The target is a GatB/YqeY domain-containing protein from Erysipelotrichaceae, and the sequence used here may be only one domain of it. The family takes part of its name from GatB, a subunit of a bacterial enzyme that amidates mischarged tRNA. The binder is a nanobody of 126 residues. Every structure and every outcome on this page is computed, and nothing has been measured at the bench, so whether any of these designs really binds is unknown.

Target sequence: MSFLDTLRKDKMEALKNKDTVKNGVCSLLISAIALKEKEGHAELSDDEAMSYVQKELKQTKEALSLTPADRMDLIEETKRKIEILEAYLPKQMSADELRAAILEILEEKQLERSNKSKGILIKETLARYPGKTDGKAVNQALAQLLK

Starting binder sequence: QVQLVESGGGLVQAGDSLRLSCAASGRTFDIMAIAWFRQAPGKEREFVAAIEWYLDTTYYADSVRGRFTISKDNAKNTVNLRMNSLKSEDTAIYYCAADTNDDFAMSRNPKGYNYWGQGTQVTVSS

Predicted complex (target, then binder):
């Protein structure tokens, strides 16, 4: 069962349960993935589809930070969306795990421990650990390692 | 610190194409994303398109999707916005913006960007 099939199943279950927030999140993700598949004339892998979960999660967290504190209805709804999105992602790597992984990549590829290697390290780390980390976490780990 | 300089604006007719460039200099390895915003008179800056600096993933506002293409020239540290099928509604000052404080996932809010260019005027006559 592909990730997209899981989203479609979850959307229908959310509709049956009158869970309008989850139904909306699933619908948004399905639409984004389906549009990309149409543009590229090919099905996305589960890892590629998962990247849309990560993008939506970032945008939703940003929306939360911008929501006025007196709008508790919006705050609670947005926190629920974040919970739903996070549930589709695997367990996240710690900062220590990321630094260890990046050091392993540096050694394996014999890369200079400098900002010249930053692009390769970002790409490789995200490729090796799909859904388990994000660009912000990797960039923060790199800032400490490349001092 | 990062510096951004836009170029390529001008006066064109509806249906024409135009190419904007955003040249980045300074600590360009700190850049995580570049975005184009635009501001029409009396309106707030609105998101147009973005590209993740290292991953090259692109994002577009619905109003420009299919007409505009954002791309990056790594050799020149330049981000380009190819604008096709221009409409009078596309008339605005176009701003290039950089995010150096977050990851390479873009923000559609101007507050997500900490470096800005001076802007370049695009005018589309009917």

Residues are numbered sequentially along each chain, not by an antibody scheme. The site is built from helices and is rich in lysine: the target's Lys55, Lys58, Lys116, Lys118, Lys123 and Lys136 all lie in or around it. Between them are a greasy patch centred on Ile122 and Leu126, a lone acid at Glu62, and polar Asn115 and Asn139 towards one edge. In the starting model, the binder's CDR1 uses Phe29 against Asn115 and Met32 against Asn139. CDR2 lays Tyr54 and Leu55 over the Ile122 region and Tyr59 against Lys55. CDR3 pairs Asp102 with Lys58 and hydrogen-bonds Ser107 to Glu62. Each step below is compared with the current lead, which at first is the starting design.

The first step is p.Phe104Leu, in CDR3. With it in place, the binder plausibly binds the target about the same, by prediction, and the starting design stays the lead. Phe104 rests against the target's Ile122 and Gly135, whereas Leu104 sits against Lys61 instead. Both side chains are hydrophobic, which may be why the swap costs little even though the contacts move.

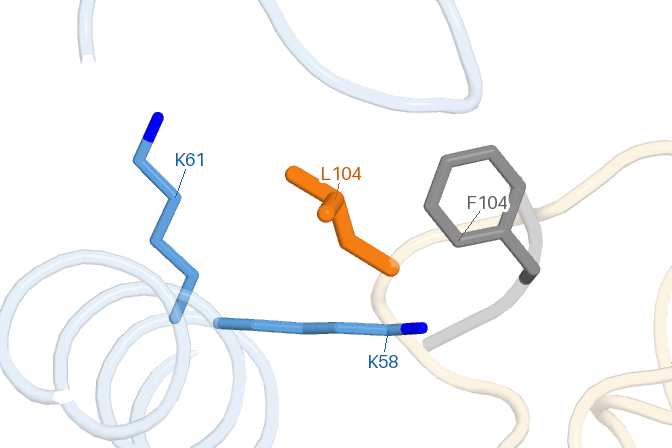
Close-up of p.Phe104Leu with the target's Lys58 and Lys61; the old side chain is gray, the new one orange and the target's residues blue. These views use one predicted model apiece and draw its polar contacts as dashes; some don't hold up in repeat predictions, and the text doesn't count them.

The next step pairs p.Tyr54His in CDR2 with p.Ala105Ser in CDR3. In summary, the prediction is a setback, and the lead is unchanged. Tyr54 covers the target's Lys118, Gly119 and Ile122, while Ala105 only grazes Lys58. The model places neither replacement with confidence. Histidine is smaller and more polar than tyrosine, so it probably covers this patch less well, but the two mutations are not tested apart.

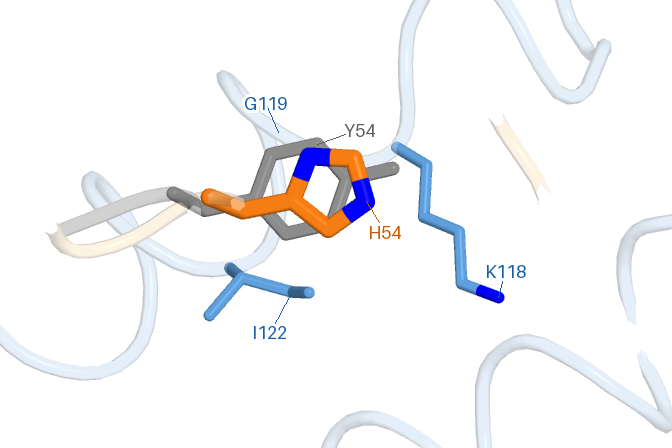
Close-up of p.Tyr54His with the target's Lys118, Gly119 and Ile122.

Now p.Leu55Gln in CDR2 joins p.Asn109Asp in CDR3. The expected effect on affinity is detrimental, and the lead stays as it is. Leu55 lies against the target's Ile122, Lys123 and Leu126; Gln55 keeps only Leu126. Asp109 holds the old contact with Leu66 and adds a backbone hydrogen bond to Glu62. Elsewhere the binder's Glu52 gains a salt bridge with Lys58, and Asp103 a backbone hydrogen bond to Lys136. These gains don't rescue the design, perhaps because a polar glutamine suits the greasy patch poorly.

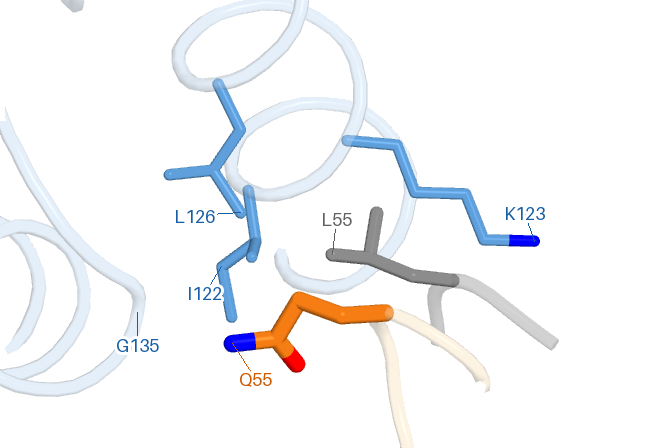
Close-up of p.Leu55Gln with the target's Ile122, Lys123, Leu126 and Gly135.

Two CDR3 mutations follow together, p.Phe104Ile and p.Arg108Gln. With both, the binder may well bind the target just as before, according to the model, and the lead doesn't change. Phe104 gives up the target's Ile122 and Gly135, and Ile104 has only a glancing contact with Lys136. At position 108, arginine lightly touches Gln59 and Glu62, while glutamine forms a backbone hydrogen bond to Glu62. That new bond may offset the lost packing, though the pair can't be separated.

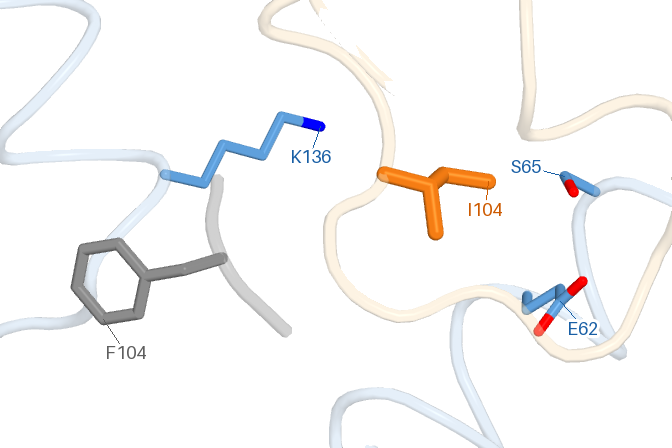
Close-up of p.Phe104Ile with the target's Glu62, Ser65 and Lys136.

Next come p.Tyr59Glu in CDR2 and p.Asp103Met in CDR3. Seemingly, this variant's predicted affinity for the target is higher than the current lead's, so it becomes the new lead with both mutations. Tyr59 rests on the target's Lys55, and Glu59 replaces that with a salt bridge, a natural match of opposite charges. Asp103 sits against Lys136, while Met103 has no steady contact with the target in this model. The visible gain is at position 59, but the contacts alone can't assign the credit.

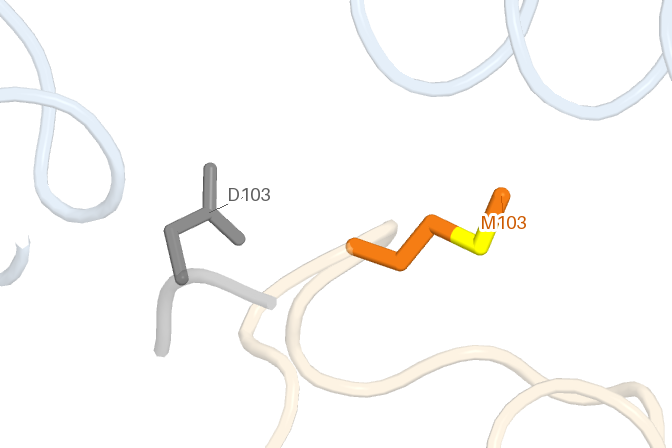
Close-up of p.Asp103Met, with no target residue close enough to be drawn.

On this new lead, p.Met32Ile in CDR1 is combined with p.Phe104Tyr in CDR3. The binder plausibly binds the target about as well as before, by prediction, and the lead stands. Met32 lies against the target's Asn139, which Ile32 only brushes. Phe104 in this lead sits over Lys61, Glu62 and Ser65; Tyr104 keeps all three and adds a side-chain hydrogen bond to the backbone of Lys61. A small loss and a small gain may cancel.

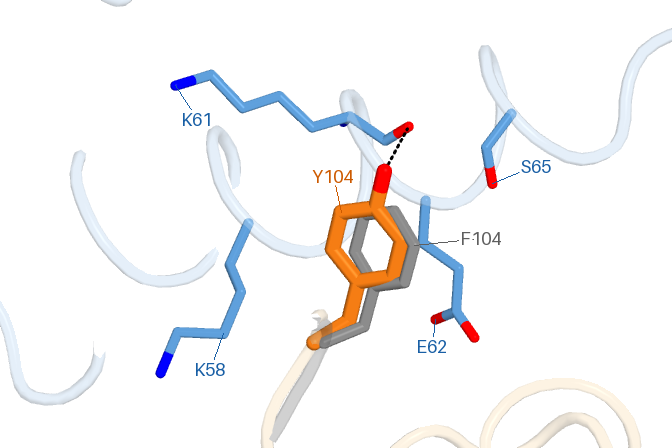
Close-up of p.Phe104Tyr with the target's Lys58, Lys61, Glu62 and Ser65.

The following step makes p.Phe29Asn in CDR1 and p.Ser107Glu in CDR3. In summary, the model predicts a large setback, and the lead is kept. Phe29 lies on the target's Asn115 and forms a backbone hydrogen bond to Lys118, and Ser107 hydrogen-bonds to Glu62. Neither new residue is positioned reliably. Asparagine lacks phenylalanine's broad ring, and glutamate brings a negative charge towards Glu62, so either could be at fault.

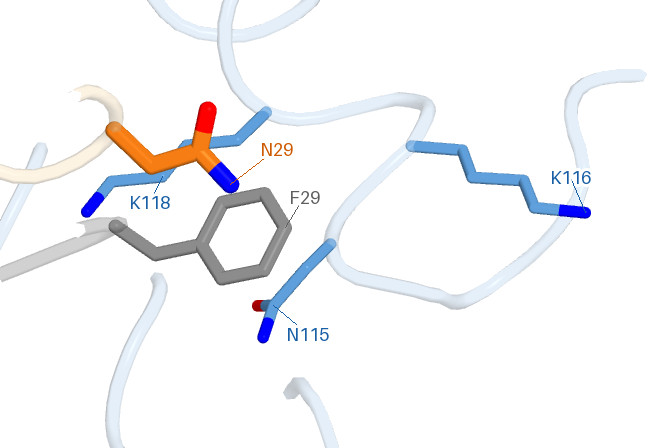
Close-up of p.Phe29Asn with the target's Asn115, Lys116 and Lys118.

Position 104 comes up again with p.Phe104Pro, this time alone. The effect on affinity is predicted to be detrimental, and the lead remains. Of the three target residues under Phe104, namely Lys61, Glu62 and Ser65, Pro104 keeps only Glu62. The binder's Glu52 picks up a salt bridge with Lys58, but that doesn't make up the difference. The likely reason is size: proline's small ring covers less surface than phenylalanine.

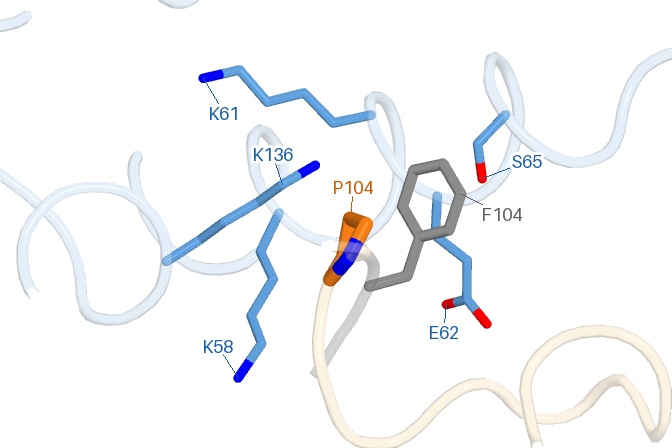
Close-up of p.Phe104Pro with the target's Lys58, Lys61, Glu62, Ser65 and Lys136.

Another single mutation is p.Tyr54Glu in CDR2. With it, the binder may well bind the target far less avidly, according to the model, and the lead is unchanged. The contacts look good on paper: Glu54 still touches the target's Lys118, Gly119 and Ile122 and adds a salt bridge with Lys118. The binder's Phe29 also gains contacts with Lys118, Leu142 and Ala143. These contacts don't explain the drop. One possibility is that a charged chain is a poor stand-in for a large aromatic one beside Ile122.

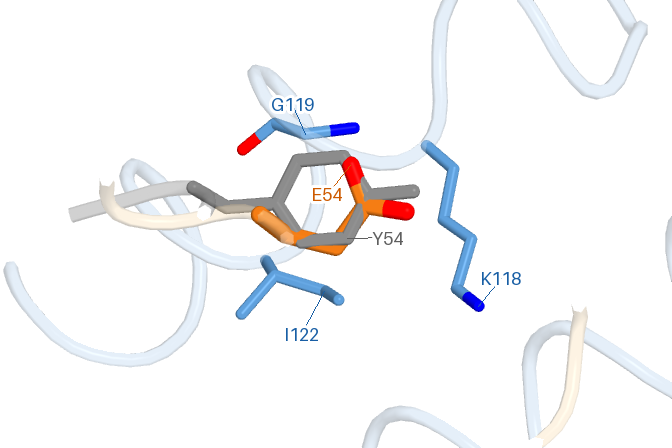
Close-up of p.Tyr54Glu with the target's Lys118, Gly119 and Ile122.

Then p.Asp30His in CDR1 is made with p.Ser107Asp in CDR3. Seemingly, the variant's affinity is much lower than the current lead's, again by prediction, and it is not kept. Asp30 makes only slight contact with the target's Lys118, whereas Ser107 hydrogen-bonds to Glu62. The model is unsure of both new side chains. An aspartate facing Glu62 would set like charges against each other, which is a plausible cause, but the histidine's share is unknown.

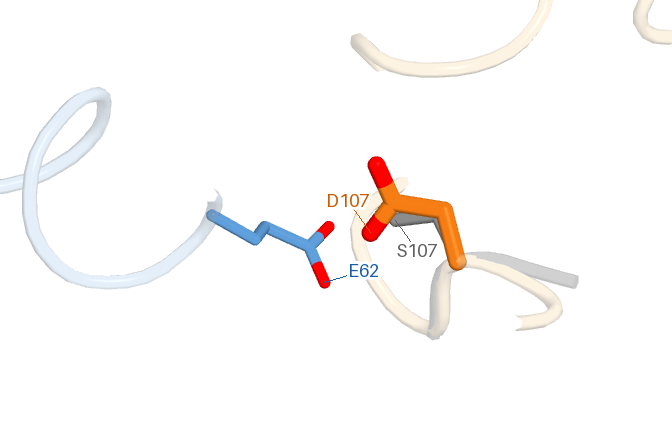
Close-up of p.Ser107Asp, laid onto the earlier design's pose, with the target's Glu62.

The tyrosine of CDR2 is changed once more, by p.Tyr54Lys alone. This binder plausibly binds the target much worse, as modelled, and the lead stays. Tyr54's cover over the target's Lys118, Gly119 and Ile122 is replaced by a lysine whose placement is not trustworthy. A positive charge next to Lys118 looks unfavorable, yet the negative glutamate also does very badly here. Loss of the large, neutral aromatic side chain is the explanation that fits both.

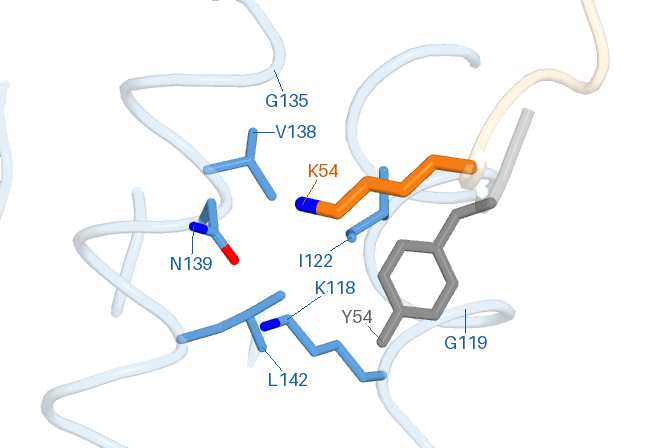
Close-up of p.Tyr54Lys, laid onto the earlier design's pose, with target residues including Lys118, Gly119, Ile122 and Asn139.

Next, p.Glu59Tyr restores the original CDR2 residue while p.Met106Pro changes CDR3. In summary, the prediction is an improvement, and this design becomes the new lead, still carrying Met103. The salt bridge from Glu59 to the target's Lys55 gives way to Tyr59 resting on the same lysine. Pro106 just reaches Lys58, which Met106 doesn't steadily touch. Elsewhere, the binder's Phe29 gains Lys116, and Thr100 and Asn101 each form a backbone hydrogen bond to Asn139. Proline's stiffness may help to settle CDR3, but the two mutations are not separated.

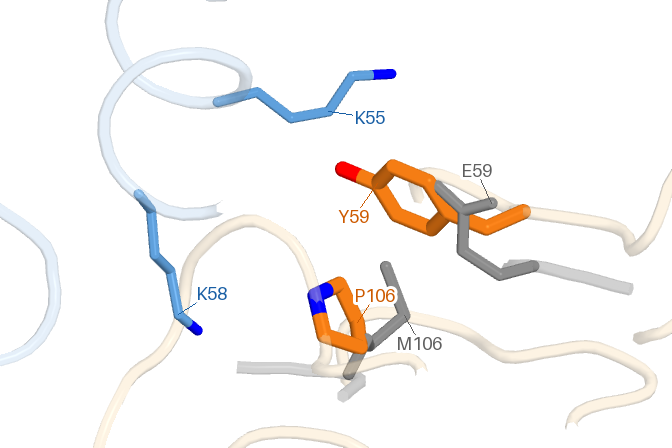
Close-up of p.Glu59Tyr and p.Met106Pro with the target's Lys55 and Lys58.

In this lead, Leu55 contacts the target's Ile122 and Leu126. The step here is p.Leu55Ile in CDR2 with p.Asp99Tyr in CDR3. Its expected effect on affinity is strongly detrimental, and the lead is retained. Ile55 keeps Leu126 but loses Ile122, while Tyr99 trades a faint contact with Lys58 for a hydrogen bond to Glu62. The whole pose shifts: Glu52, Thr57 and Thr58 of the binder gain contacts with Lys58 or Lys55, but Phe29 loses Lys116, and the backbone bonds from Thr100 and Asn101 to Asn139 disappear. The shift may matter more than either side chain.

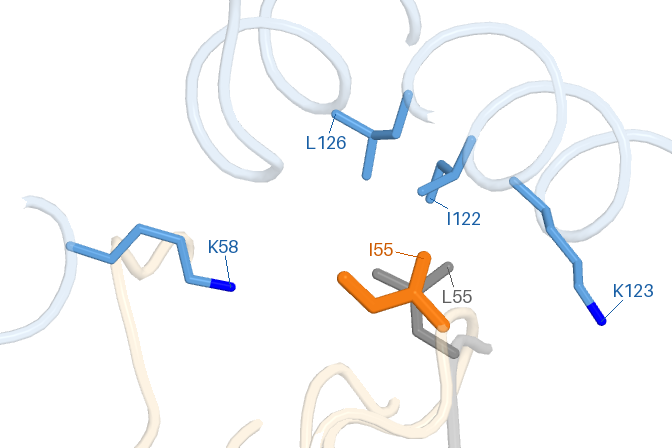
Close-up of p.Leu55Ile with the target's Lys58, Ile122, Lys123 and Leu126.

Now p.Phe104Ile is tried alone on the current lead. With it, the binder may well bind the target more avidly, by prediction, and it becomes the new lead. Phe104 here touches the target's Leu126, Asp134 and Gly135. Ile104 keeps Leu126 and Gly135, swaps Asp134 for Lys55, and preserves the backbone hydrogen bond to Lys58. Phe29 loses Lys116. A compact aliphatic chain probably suits this spot beside Leu126. The earlier isoleucine, in a different setting and paired with Gln108, touches little and brings no gain.

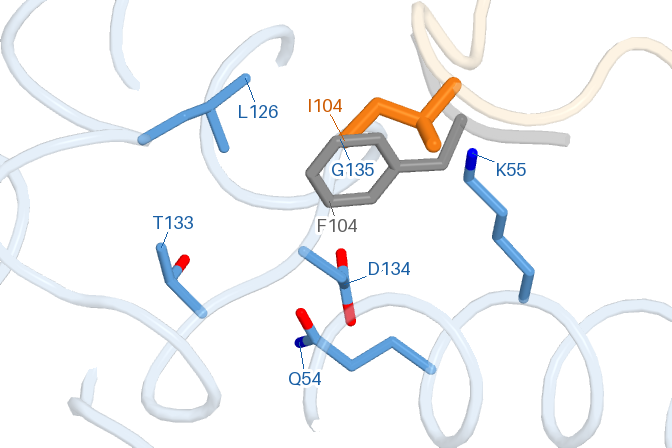
Close-up of p.Phe104Ile with target residues including Lys55, Leu126, Asp134 and Gly135.

The next pair is p.Phe29Tyr in CDR1 and p.Ala105Gly in CDR3. Seemingly, the variant's predicted affinity is about the same as the current lead's, and the lead is unchanged. Tyr29 keeps the contact with the target's Asn115 and the backbone hydrogen bond to Lys118, and adds Lys116. Gly105 keeps its backbone hydrogen bond to Lys58 but loses Ala105's contact with Lys55, to which the binder's Tyr59 now hydrogen-bonds. Tyrosine retains the aromatic ring, which may explain why it is tolerated.

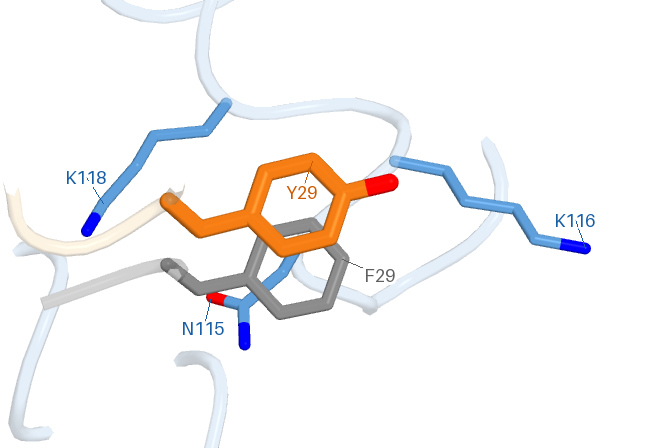
Close-up of p.Phe29Tyr with the target's Asn115, Lys116 and Lys118.

CDR3 is changed again by p.Ser107Glu, now alone. With it, the binder plausibly binds the target much worse, by prediction, and the lead stays. Ser107's hydrogen bond to the target's Glu62 is lost. Glu107 lies against Lys58 and Glu62, with its negative charge close to the negative charge of Glu62. Repulsion between the two acids is the likely reason, and the nearby lysine evidently doesn't compensate.

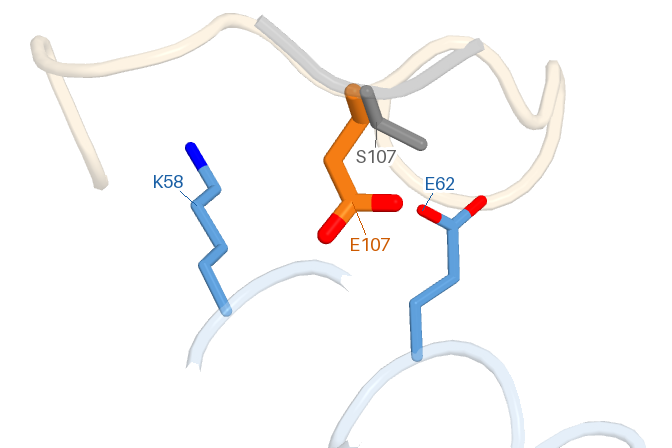
Close-up of p.Ser107Glu with the target's Lys58 and Glu62.

Next, p.Leu55Asn in CDR2 comes with p.Asp102Asn in CDR3. In summary, the model predicts a large setback, and the lead holds. Leu55 covers the target's Ile122 and Leu126. Asp102 has a salt bridge with Lys58, a side-chain hydrogen bond to the backbone of Lys136, and contact with Gly135. Neither asparagine is placed with confidence. One mutation removes a hydrophobic chain and the other a negative charge among lysines, so both may contribute.

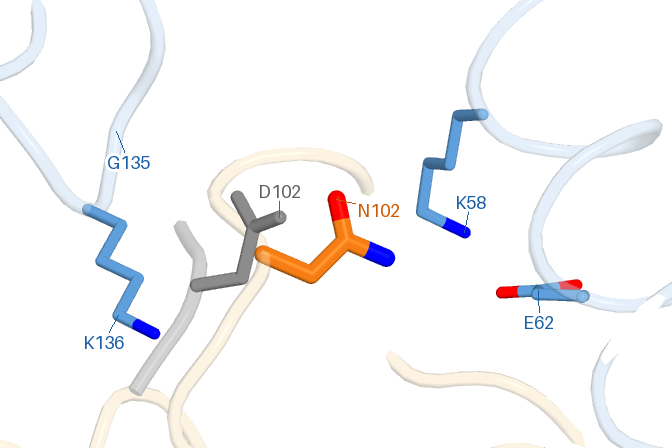
Close-up of p.Asp102Asn with the target's Lys58, Glu62, Gly135 and Lys136.

The next step joins two CDR3 mutations, p.Asp102Gly and p.Ile104Val. The expected effect on affinity is strongly detrimental, and the lead is kept. Asp102's salt bridge with the target's Lys58 and its bond to Lys136 have no counterpart in glycine, which has no side chain. Ile104 touches Lys55, Leu126 and Gly135, while the position of Val104 is uncertain. Valine is a mild change from isoleucine, so the lost acid is the likelier cause, though this pair doesn't prove it.

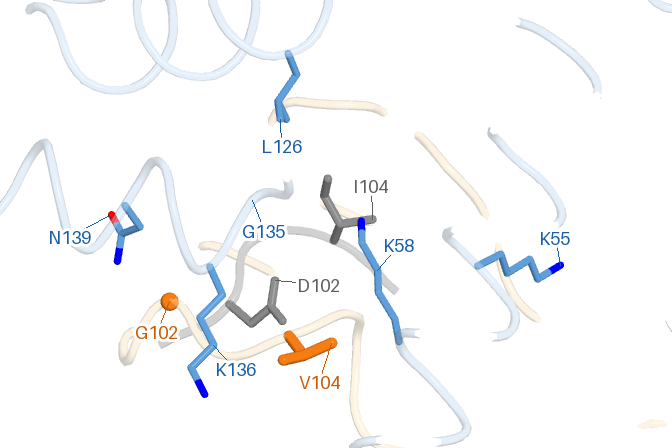
Close-up of p.Asp102Gly and p.Ile104Val with target residues including Lys55, Lys58, Leu126 and Lys136.

No further mutations are tried, so the current lead is the overall best. It differs from the starting design by p.Asp103Met, p.Phe104Ile and p.Met106Pro, all in CDR3, and its predicted binding is far better than the start's. In its model, Met103 now lies against the target's Ile122, Gly135, Val138 and Asn139, a hydrophobic contact that is absent when this mutation first appears.

Final binder sequence: QVQLVESGGGLVQAGDSLRLSCAASGRTFDIMAIAWFRQAPGKEREFVAAIEWYLDTTYYADSVRGRFTISKDNAKNTVNLRMNSLKSEDTAIYYCAADTNDMIAPSRNPKGYNYWGQGTQVTVSS

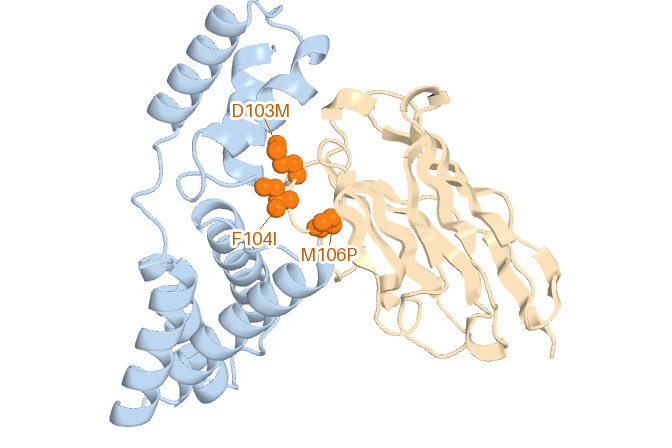
The whole final complex, with the target pale blue, the binder pale orange, and the side chains that differ from the start as orange spheres.

For this target, the predictions favor a binder that covers the greasy patch around Ile122 and Leu126 and meets the surrounding lysines with a well-placed acid. At position 54 they favor tyrosine: glutamate and lysine each do very badly alone, and histidine does worse in a pair. Position 55 seems to want leucine, since glutamine, isoleucine and asparagine all accompany losses, though never alone. Position 102 appears to need aspartate for Lys58 and Lys136, again with the doubt that both replacements are tested in pairs.

Serine suits position 107, where it hydrogen-bonds to Glu62. Glutamate there is strongly unfavorable on its own, and aspartate fails in a pair, so acids facing Glu62 are best avoided. Position 29 favors an aromatic residue: tyrosine is tolerated alongside another mutation, while asparagine appears in a poor pair. Position 59 is less clear, because tyrosine and glutamate both reach Lys55 and both occur in designs that become the lead.

Position 104 depends on the shape of the loop around it. Several hydrophobic residues are tolerated, proline is unfavorable in one setting, and isoleucine helps once Met103 and Pro106 are present. Those two residues belong to the best predicted design, but neither is tested alone, so their separate value remains open. The broader lesson is that an extra contact is no guarantee: glutamate at position 54 gains a salt bridge and is still predicted to bind far less well.